# Minibinder design against a PemK/MazF family toxin

The target was a PemK/MazF family toxin of a type II toxin-antitoxin system from Alphaproteobacteria.

Target sequence: MIEEGDIWDYPYLWRWQDGRGETEGRKTRPCALAVKVAVTPQQTRLYFLAITSKKPDSKTTALQIPDTERHRARLSTDLDLWVILEECNVDILEDSFYFEQSGKIGQFSSTFLKNIKSELRAIIQKKKFLTVKRTD

Starting binder: NEKEEFEYQKSAFIALLALEVEEKLEKDKKNKDKDEDEDYTFEDDYDVDEDYYLRFYAHRQKDGTWEIKVERKKKKQ

Predicted complex (target, then binder):
Amino acid sequence: MIEEGDIWDYPYLWRWQDGRGETEGRKTRPCALAVKVAVTPQQTRLYFLAITSKKPDSKTTALQIPDTERHRARLSTDLDLWVILEECNVDILEDSFYFEQSGKIGQFSSTFLKNIKSELRAIIQKKKFLTVKRTD
Amino acid sequence: NEKEEFEYQKSAFIALLALEVEEKLEKDKKNKDKDEDEDYTFEDDYDVDEDYYLRFYAHRQKDGTWEIKVERKKKKQ
């Protein structure tokens, strides 16, 4: 089943790539499914946040993934990892060509997911959250 | 291109309403609120420029989905 807190191998498209007209994503990467919401019975939106080993600069809103969560989620234990909060990819489960249901890597704890959601809510309320639509 | 900007803002609004509903429901469980037959409604505003803003409305339906509307509103001078 597909649940919030899941980590999926997903061909994430960065906002800067989208701004250049790229559509495919350069490679798949671990992405956190932070929000799953059914708008209609046939439109379930999936919000994927990128996970990166590149330390964000001080102006980037991100959460470092704790060591225990990296182990729990079967992510790399040799690298520090961050969830990027200020942008996402938005897909529609029922119509996606990019989302592959065999690509689940792992899952965060409910505690860390709650932390992600709390920070995400704040950045959306501040109007600093950017979305890249993957539904075309 | 204005249509794409509207879709980006709509996508952010939909995420926000999902997060706000979950927060509200969690608080209601802790307060042992017994009356949960109230429908949830949300609205939020997004500035576009100095002349107008977008107002998004969402109403949670009994089947768990959302009715979502957007209106362009003129700012007061």

All structures and binding effects here are computational predictions rather than lab measurements.

## Helix 1 and the opposing target surface

The first step combined Y8R, L19D, E22L and E26D, for a large predicted loss in affinity. No reliable bound pose emerged. L19 had rested against the target's V35, K117, L120 and R121, and E22 had formed a salt bridge with target K117. Putting a charge on that greasy patch while removing the bridge could have been costly, though no swap was tested alone.

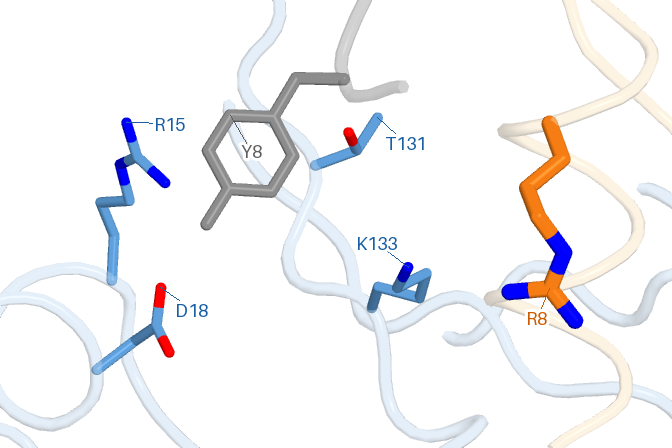
Y8R, laid onto the earlier pose near target T131 and K133, with the old side chain gray, the new one orange and target residues blue. In every panel, a dashed line is a polar contact in that particular model; the text goes by what most predictions agree on, which may be fewer bonds.

After A15V, E26R and I68Q, the modelled interface was far less stable than the starting one, again without a trustworthy pose. E26 and I68 had only grazed the target, but A15 had sat against its Y47, where a branched valine may not have fitted.

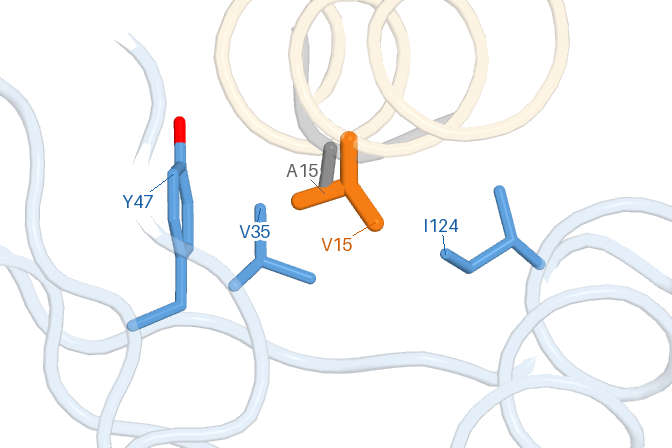
A15V with target V35, Y47 and I124.

With Y8E, A15H, E20K and I68M, association was predicted to be strongly disfavored relative to the start. The binder could not be placed with confidence. Position 15 had grown again, and E20, which had touched the target's R121 and hydrogen-bonded to its Q125, now carried a charge likely to repel that arginine.

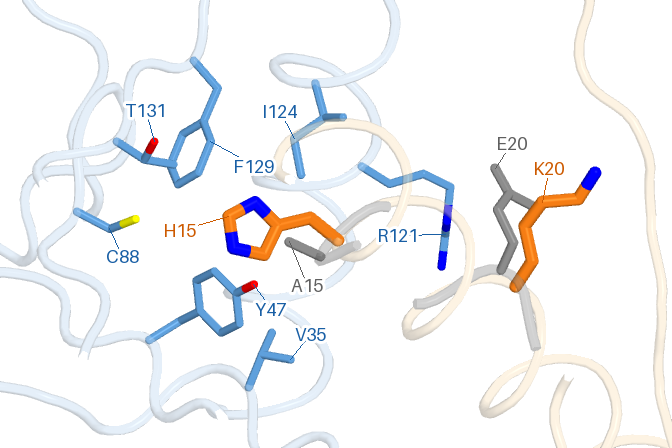
A15H and E20K with target residues including Y47, R121 and I124.

Y8Q, K10E, S11E and L19I gave a predicted gain in affinity, making this the best design so far. K10 had put a positive charge beside the target's R45, whereas E10 formed a salt bridge with it. E11 gave up serine's hydrogen bond to R45, but reached target V90 and hydrogen-bonded to T131. Q8 still bonded to the target backbone at T131, and I19 kept leucine's contacts except R121. Better charge matching plausibly helped, although the credit belonged to the set.

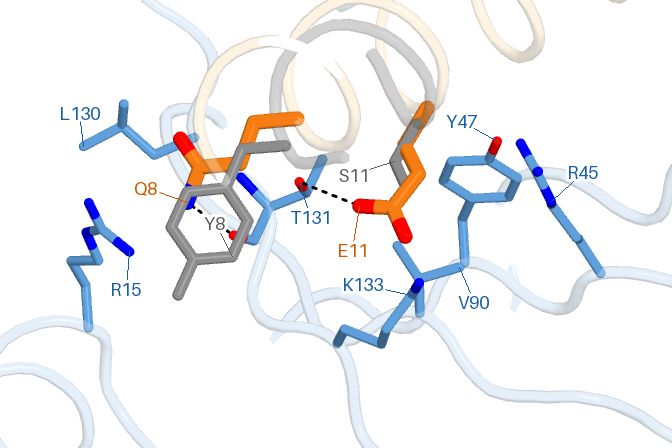
S11E and Y8Q with target residues including R45, Y47, V90 and T131.

Added to that design, I14S, D37N and D49Y left the modelled interface much less stable. I14 had packed against the target's V37, which the small, polar serine only brushed, and binder A18 lost its contact there too. Position 37 of the binder made no lasting contact either way, while Y49 reached target K127. Thinner hydrophobic cover over V37 was a likely cost.

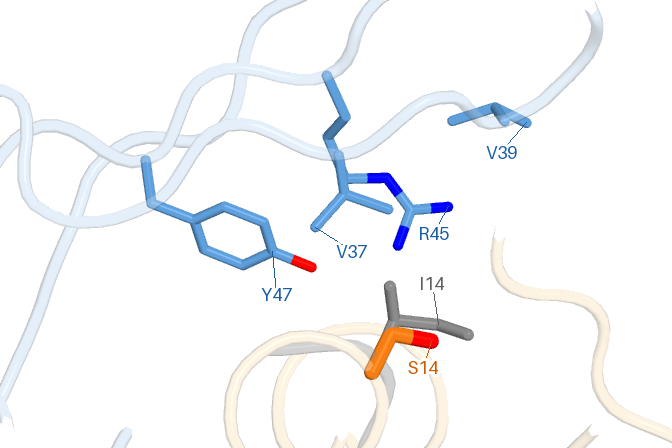
I14S with target V37, V39, R45 and Y47.

## Helix 1 and strand 3 along the target's sheet

For the binder carrying E11F, A15D and I68E, predicted association fell far below that of the best design so far. No convincing pose remained. I68 had covered the target's V37 and paired backbone to backbone with its A38, while A15 had lain against its Y47. Burying carboxylates at either spot would probably be expensive, and F11 could not supply glutamate's side-chain hydrogen bond.

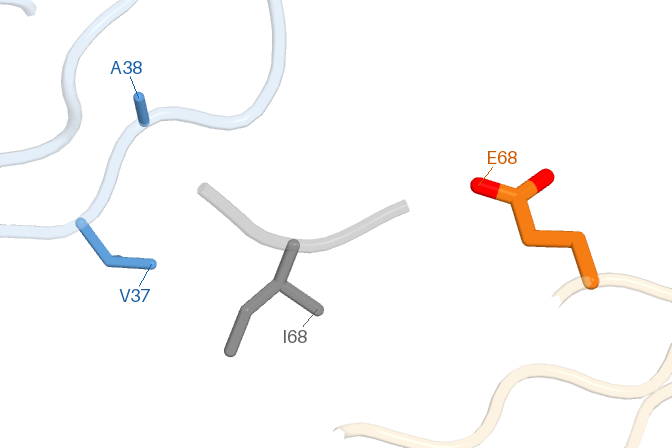
I68E, laid onto the earlier pose, with target V37 and A38.

A15Q, I19L and E26D brought a large computed loss in affinity, with no dependable pose. Leucine at 19 had been compatible with a pose in the starting design, and E26 had barely reached the target's K114. That made the longer side chain at 15, beside target Y47, the main suspect.

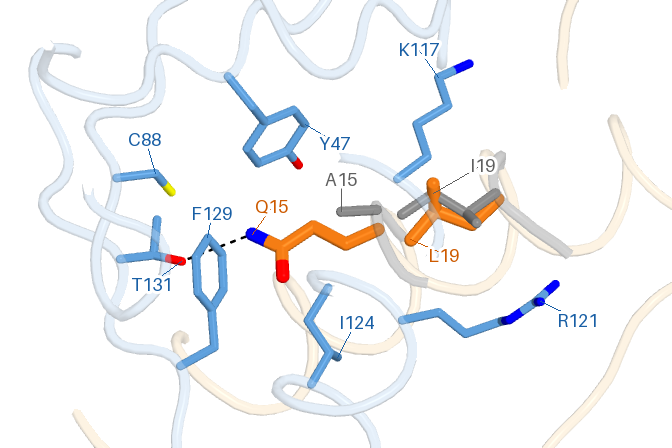
I19L and A15Q with target residues including Y47, K117, R121 and I124.

The interface after Q8N, Y40E and I68V was predicted to be far less stable. N8 hydrogen-bonded to the target's F129 and T131, V68 kept isoleucine's contacts, and position 40 had no steady partner before or after. Binder I14 slipped off target V37, and the salt bridge to R45 passed from E10 to E11. These shifts did not clearly explain so large a drop.

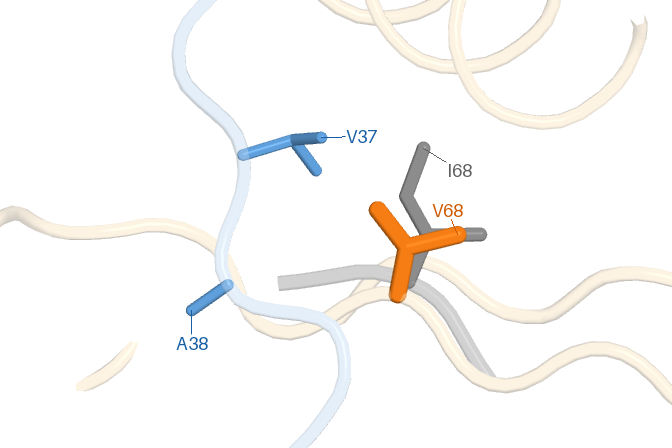
I68V with target V37 and A38.

With E7R, A12L and A15Y, modelled association was heavily disfavored, and no pose could be trusted. E7 had formed a salt bridge with the target's K133, which arginine would tend to repel. The two alanines had faced the target, A12 lightly touching I124, F129 and T131 and A15 meeting Y47, so enlarging both may have pushed the helix away.

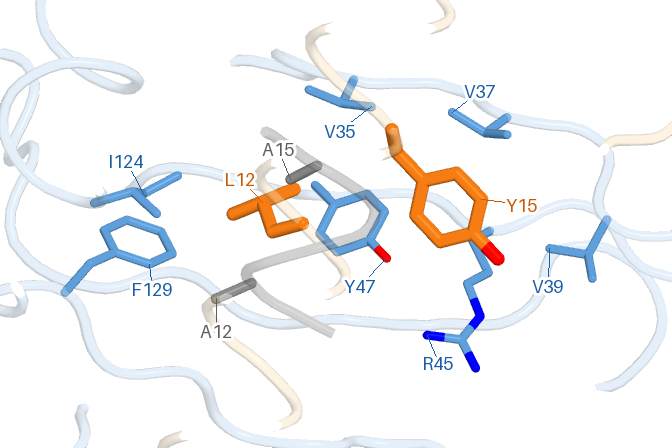
A15Y and A12L with target residues including V35, Y47, I124 and F129.

E11F, I14E, L16I and A18F produced a large predicted loss in affinity. F11 lay against the target's R45, Y47, V90, T131 and K133, but lacked glutamate's hydrogen bond to T131. E14 traded packing on target V37 for polar bonds to R45 and Y47, as binder E10 lost its bridge to R45. I16 no longer touched target Q125, and F18 stayed on V37. The new contacts apparently did not repay what was given up.

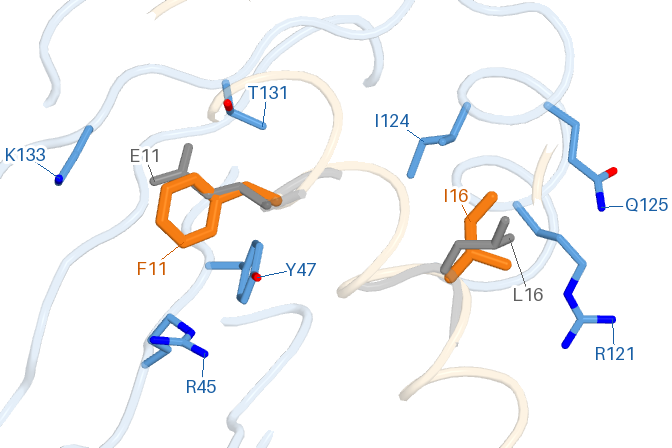
E11F and L16I with target residues including R45, Y47, I124 and Q125.

## Around the target's R121, K127 and R45

After E23Q, D49Y and R72L, the modelled interface was more stable, and this became the best design so far. Q23 gave up a salt bridge with the target's R121, and position 72 had no steady contact in either form. Y49 packed against target K127, which D49 had not engaged, and binder Q9 joined it. E11 took over the R45 salt bridge from E10 and hydrogen-bonded to the target's Y47.

An aromatic ring suits the long hydrocarbon stem of a lysine, so Y49 may have helped. However, the same swap had been part of the losing variant with I14S, so it did not guarantee a gain.

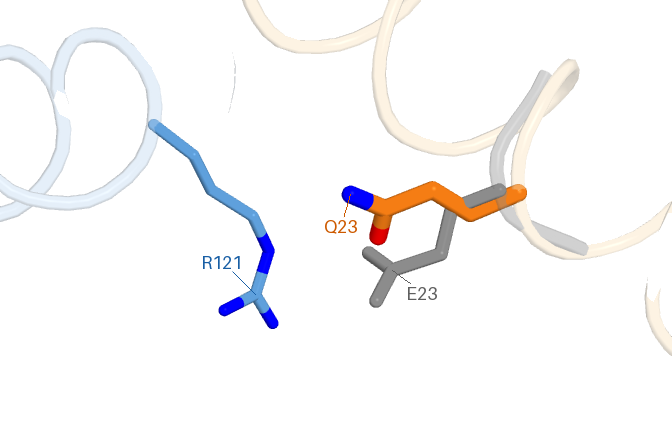
E23Q with target R121.

For E11I, E20I, E67K and I68V on this new background, association was predicted to be much less favorable. E11 and E20 had formed salt bridges with the target's R45 and R121, respectively. The isoleucines kept some packing but could not pair with those charges, although binder E10 picked up R45 again. K67 only skimmed target A38, and V68 retained the earlier contacts. Removing acids from a positive surface was a plausible cause.

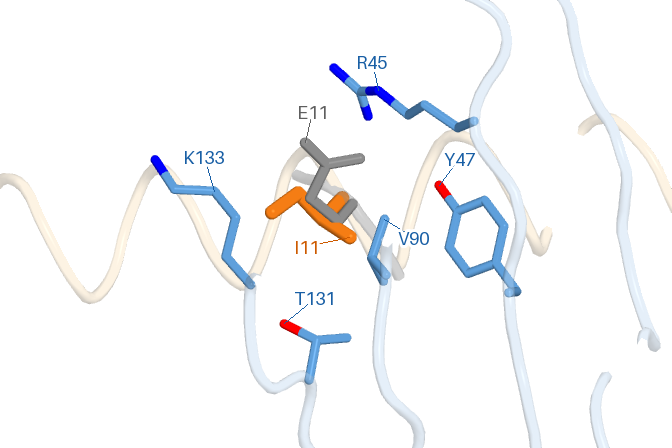
E11I with target R45, Y47, V90, T131 and K133.

A12I, E26D and T41S led to a large computed loss in affinity. I12 packed against the target's I124 and F129, which alanine had only brushed, but binder Q9, I14 and L16 lost touch with target K127, V39 and Q125, respectively. The added bulk may have shifted the helix. E26 had by now formed a salt bridge with target K114, which the shorter aspartate did not keep. Position 41 stayed out of steady contact.

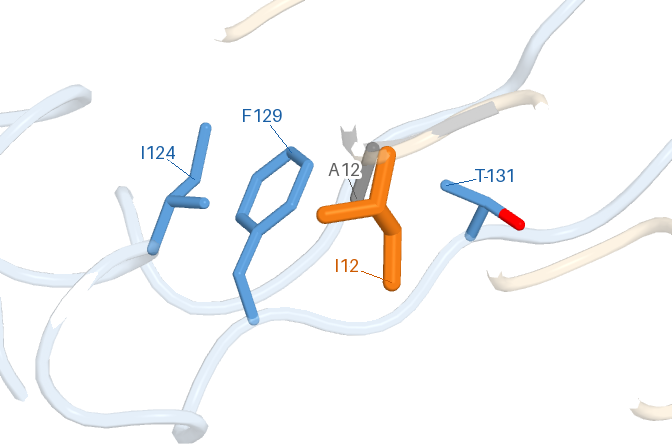
A12I with target I124, F129 and T131.

The predicted interface after Q9K, E11L, A15S and E67D was far less stable, with no credible pose. K9 put a positive charge where glutamine had touched the target's K127, and L11 removed the acid that had bonded to its R45 and Y47. Serine was only slightly larger than A15, but its hydroxyl may have suited the nonpolar contact with target V35 and Y47 poorly.

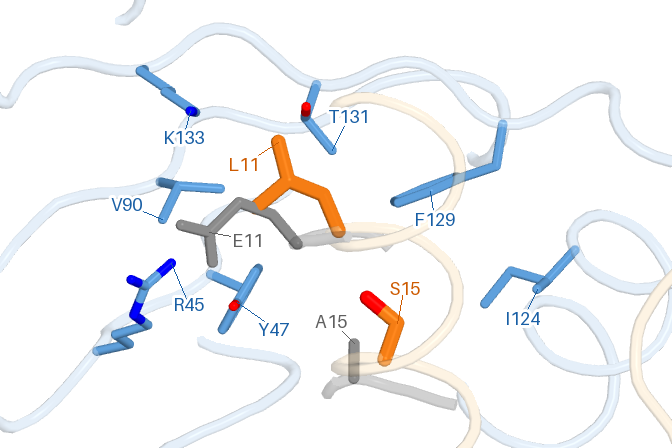
E11L and A15S with target residues including R45, Y47, V90 and I124.

## The target's V37 to V39 strand and F129 loop

With A12Y, I14V, T65G and E67M, modelled association was disfavored relative to the best design so far. Y12 found the target's F129, L130 and T131, and M67 added P41 to its contact with A38. However, V14 reached only target V37, where isoleucine had also covered V39, and G65 lost threonine's packing on K36 and V37. Weaker cover of this strand may have outweighed the additions.

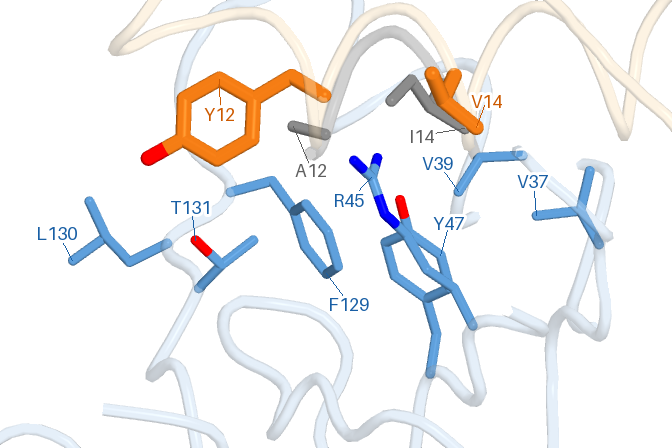
I14V and A12Y with target residues including V37, V39, F129 and T131.

Q9R, I14D, E67K and I68V gave a predicted loss in affinity. R9 added hydrogen bonds to the target backbone at K127 and F129. D14 left the target's valines for a salt bridge with R45, while binder E11 lost its side-chain bonds to R45 and Y47. Neither K67 nor V68 held steady contact, so the pairing of 68 with target A38 disappeared. New polar bonds again seemed a poor trade for packing along this strand.

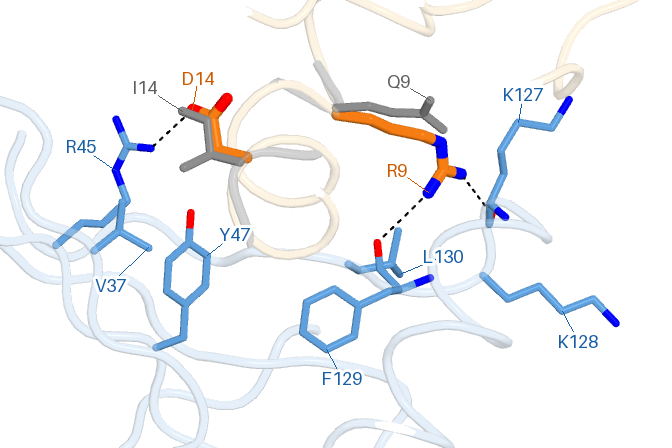
Q9R and I14D with target residues including V37, R45, K127 and F129.

## What the target wants from a binder

The best design overall carried Y8Q, K10E, S11E and L19I together with E23Q, D49Y and R72L. It had a confidently modelled interface and was predicted to bind far better than the start.

Final binder: NEKEEFEQQEEAFIALLAIEVEQKLEKDKKNKDKDEDEDYTFEDDYDVYEDYYLRFYAHRQKDGTWEIKVELKKKKQ

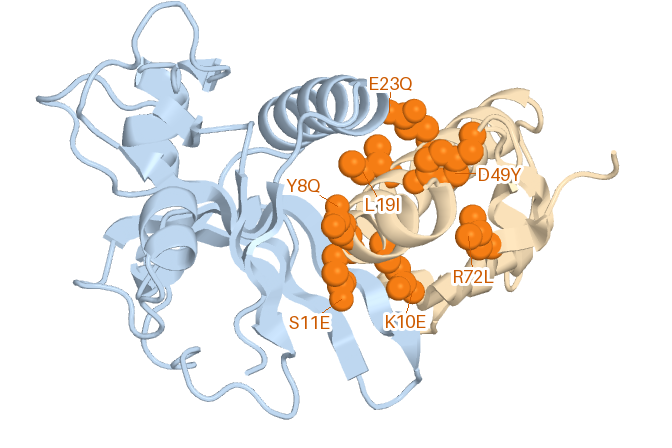
The whole final complex, with the target pale blue, the binder pale orange and the side chains that differ from the start as orange spheres.

Because swaps always came in groups, the preferences at single positions are inferences. The predictions favor a nonpolar helix face, with binder I14 and A18 over the target's V37, A15 against its V35 and Y47, L16 on I124, and I19 on V35 and K117. Beside the helix, they favor strand 3 pairing with the backbone of target A38 through W66 and I68, with T65 and I68 also covering V37.

Around that core, the predictions favor glutamates facing the target's positive residues: binder E11 at R45, E20 at R121, E26 at K114 and E5 at K127. Y49 and Q9 offer further packing on that lysine.

They argue most consistently against replacing A15, since every variant that did so lost a reliable pose. They also disfavor bulk at 12, smaller or charged residues at 14, hydrophobic replacements for E11, and positive charges facing the target's arginines. Extra contacts at the rim were not enough when the central packing loosened.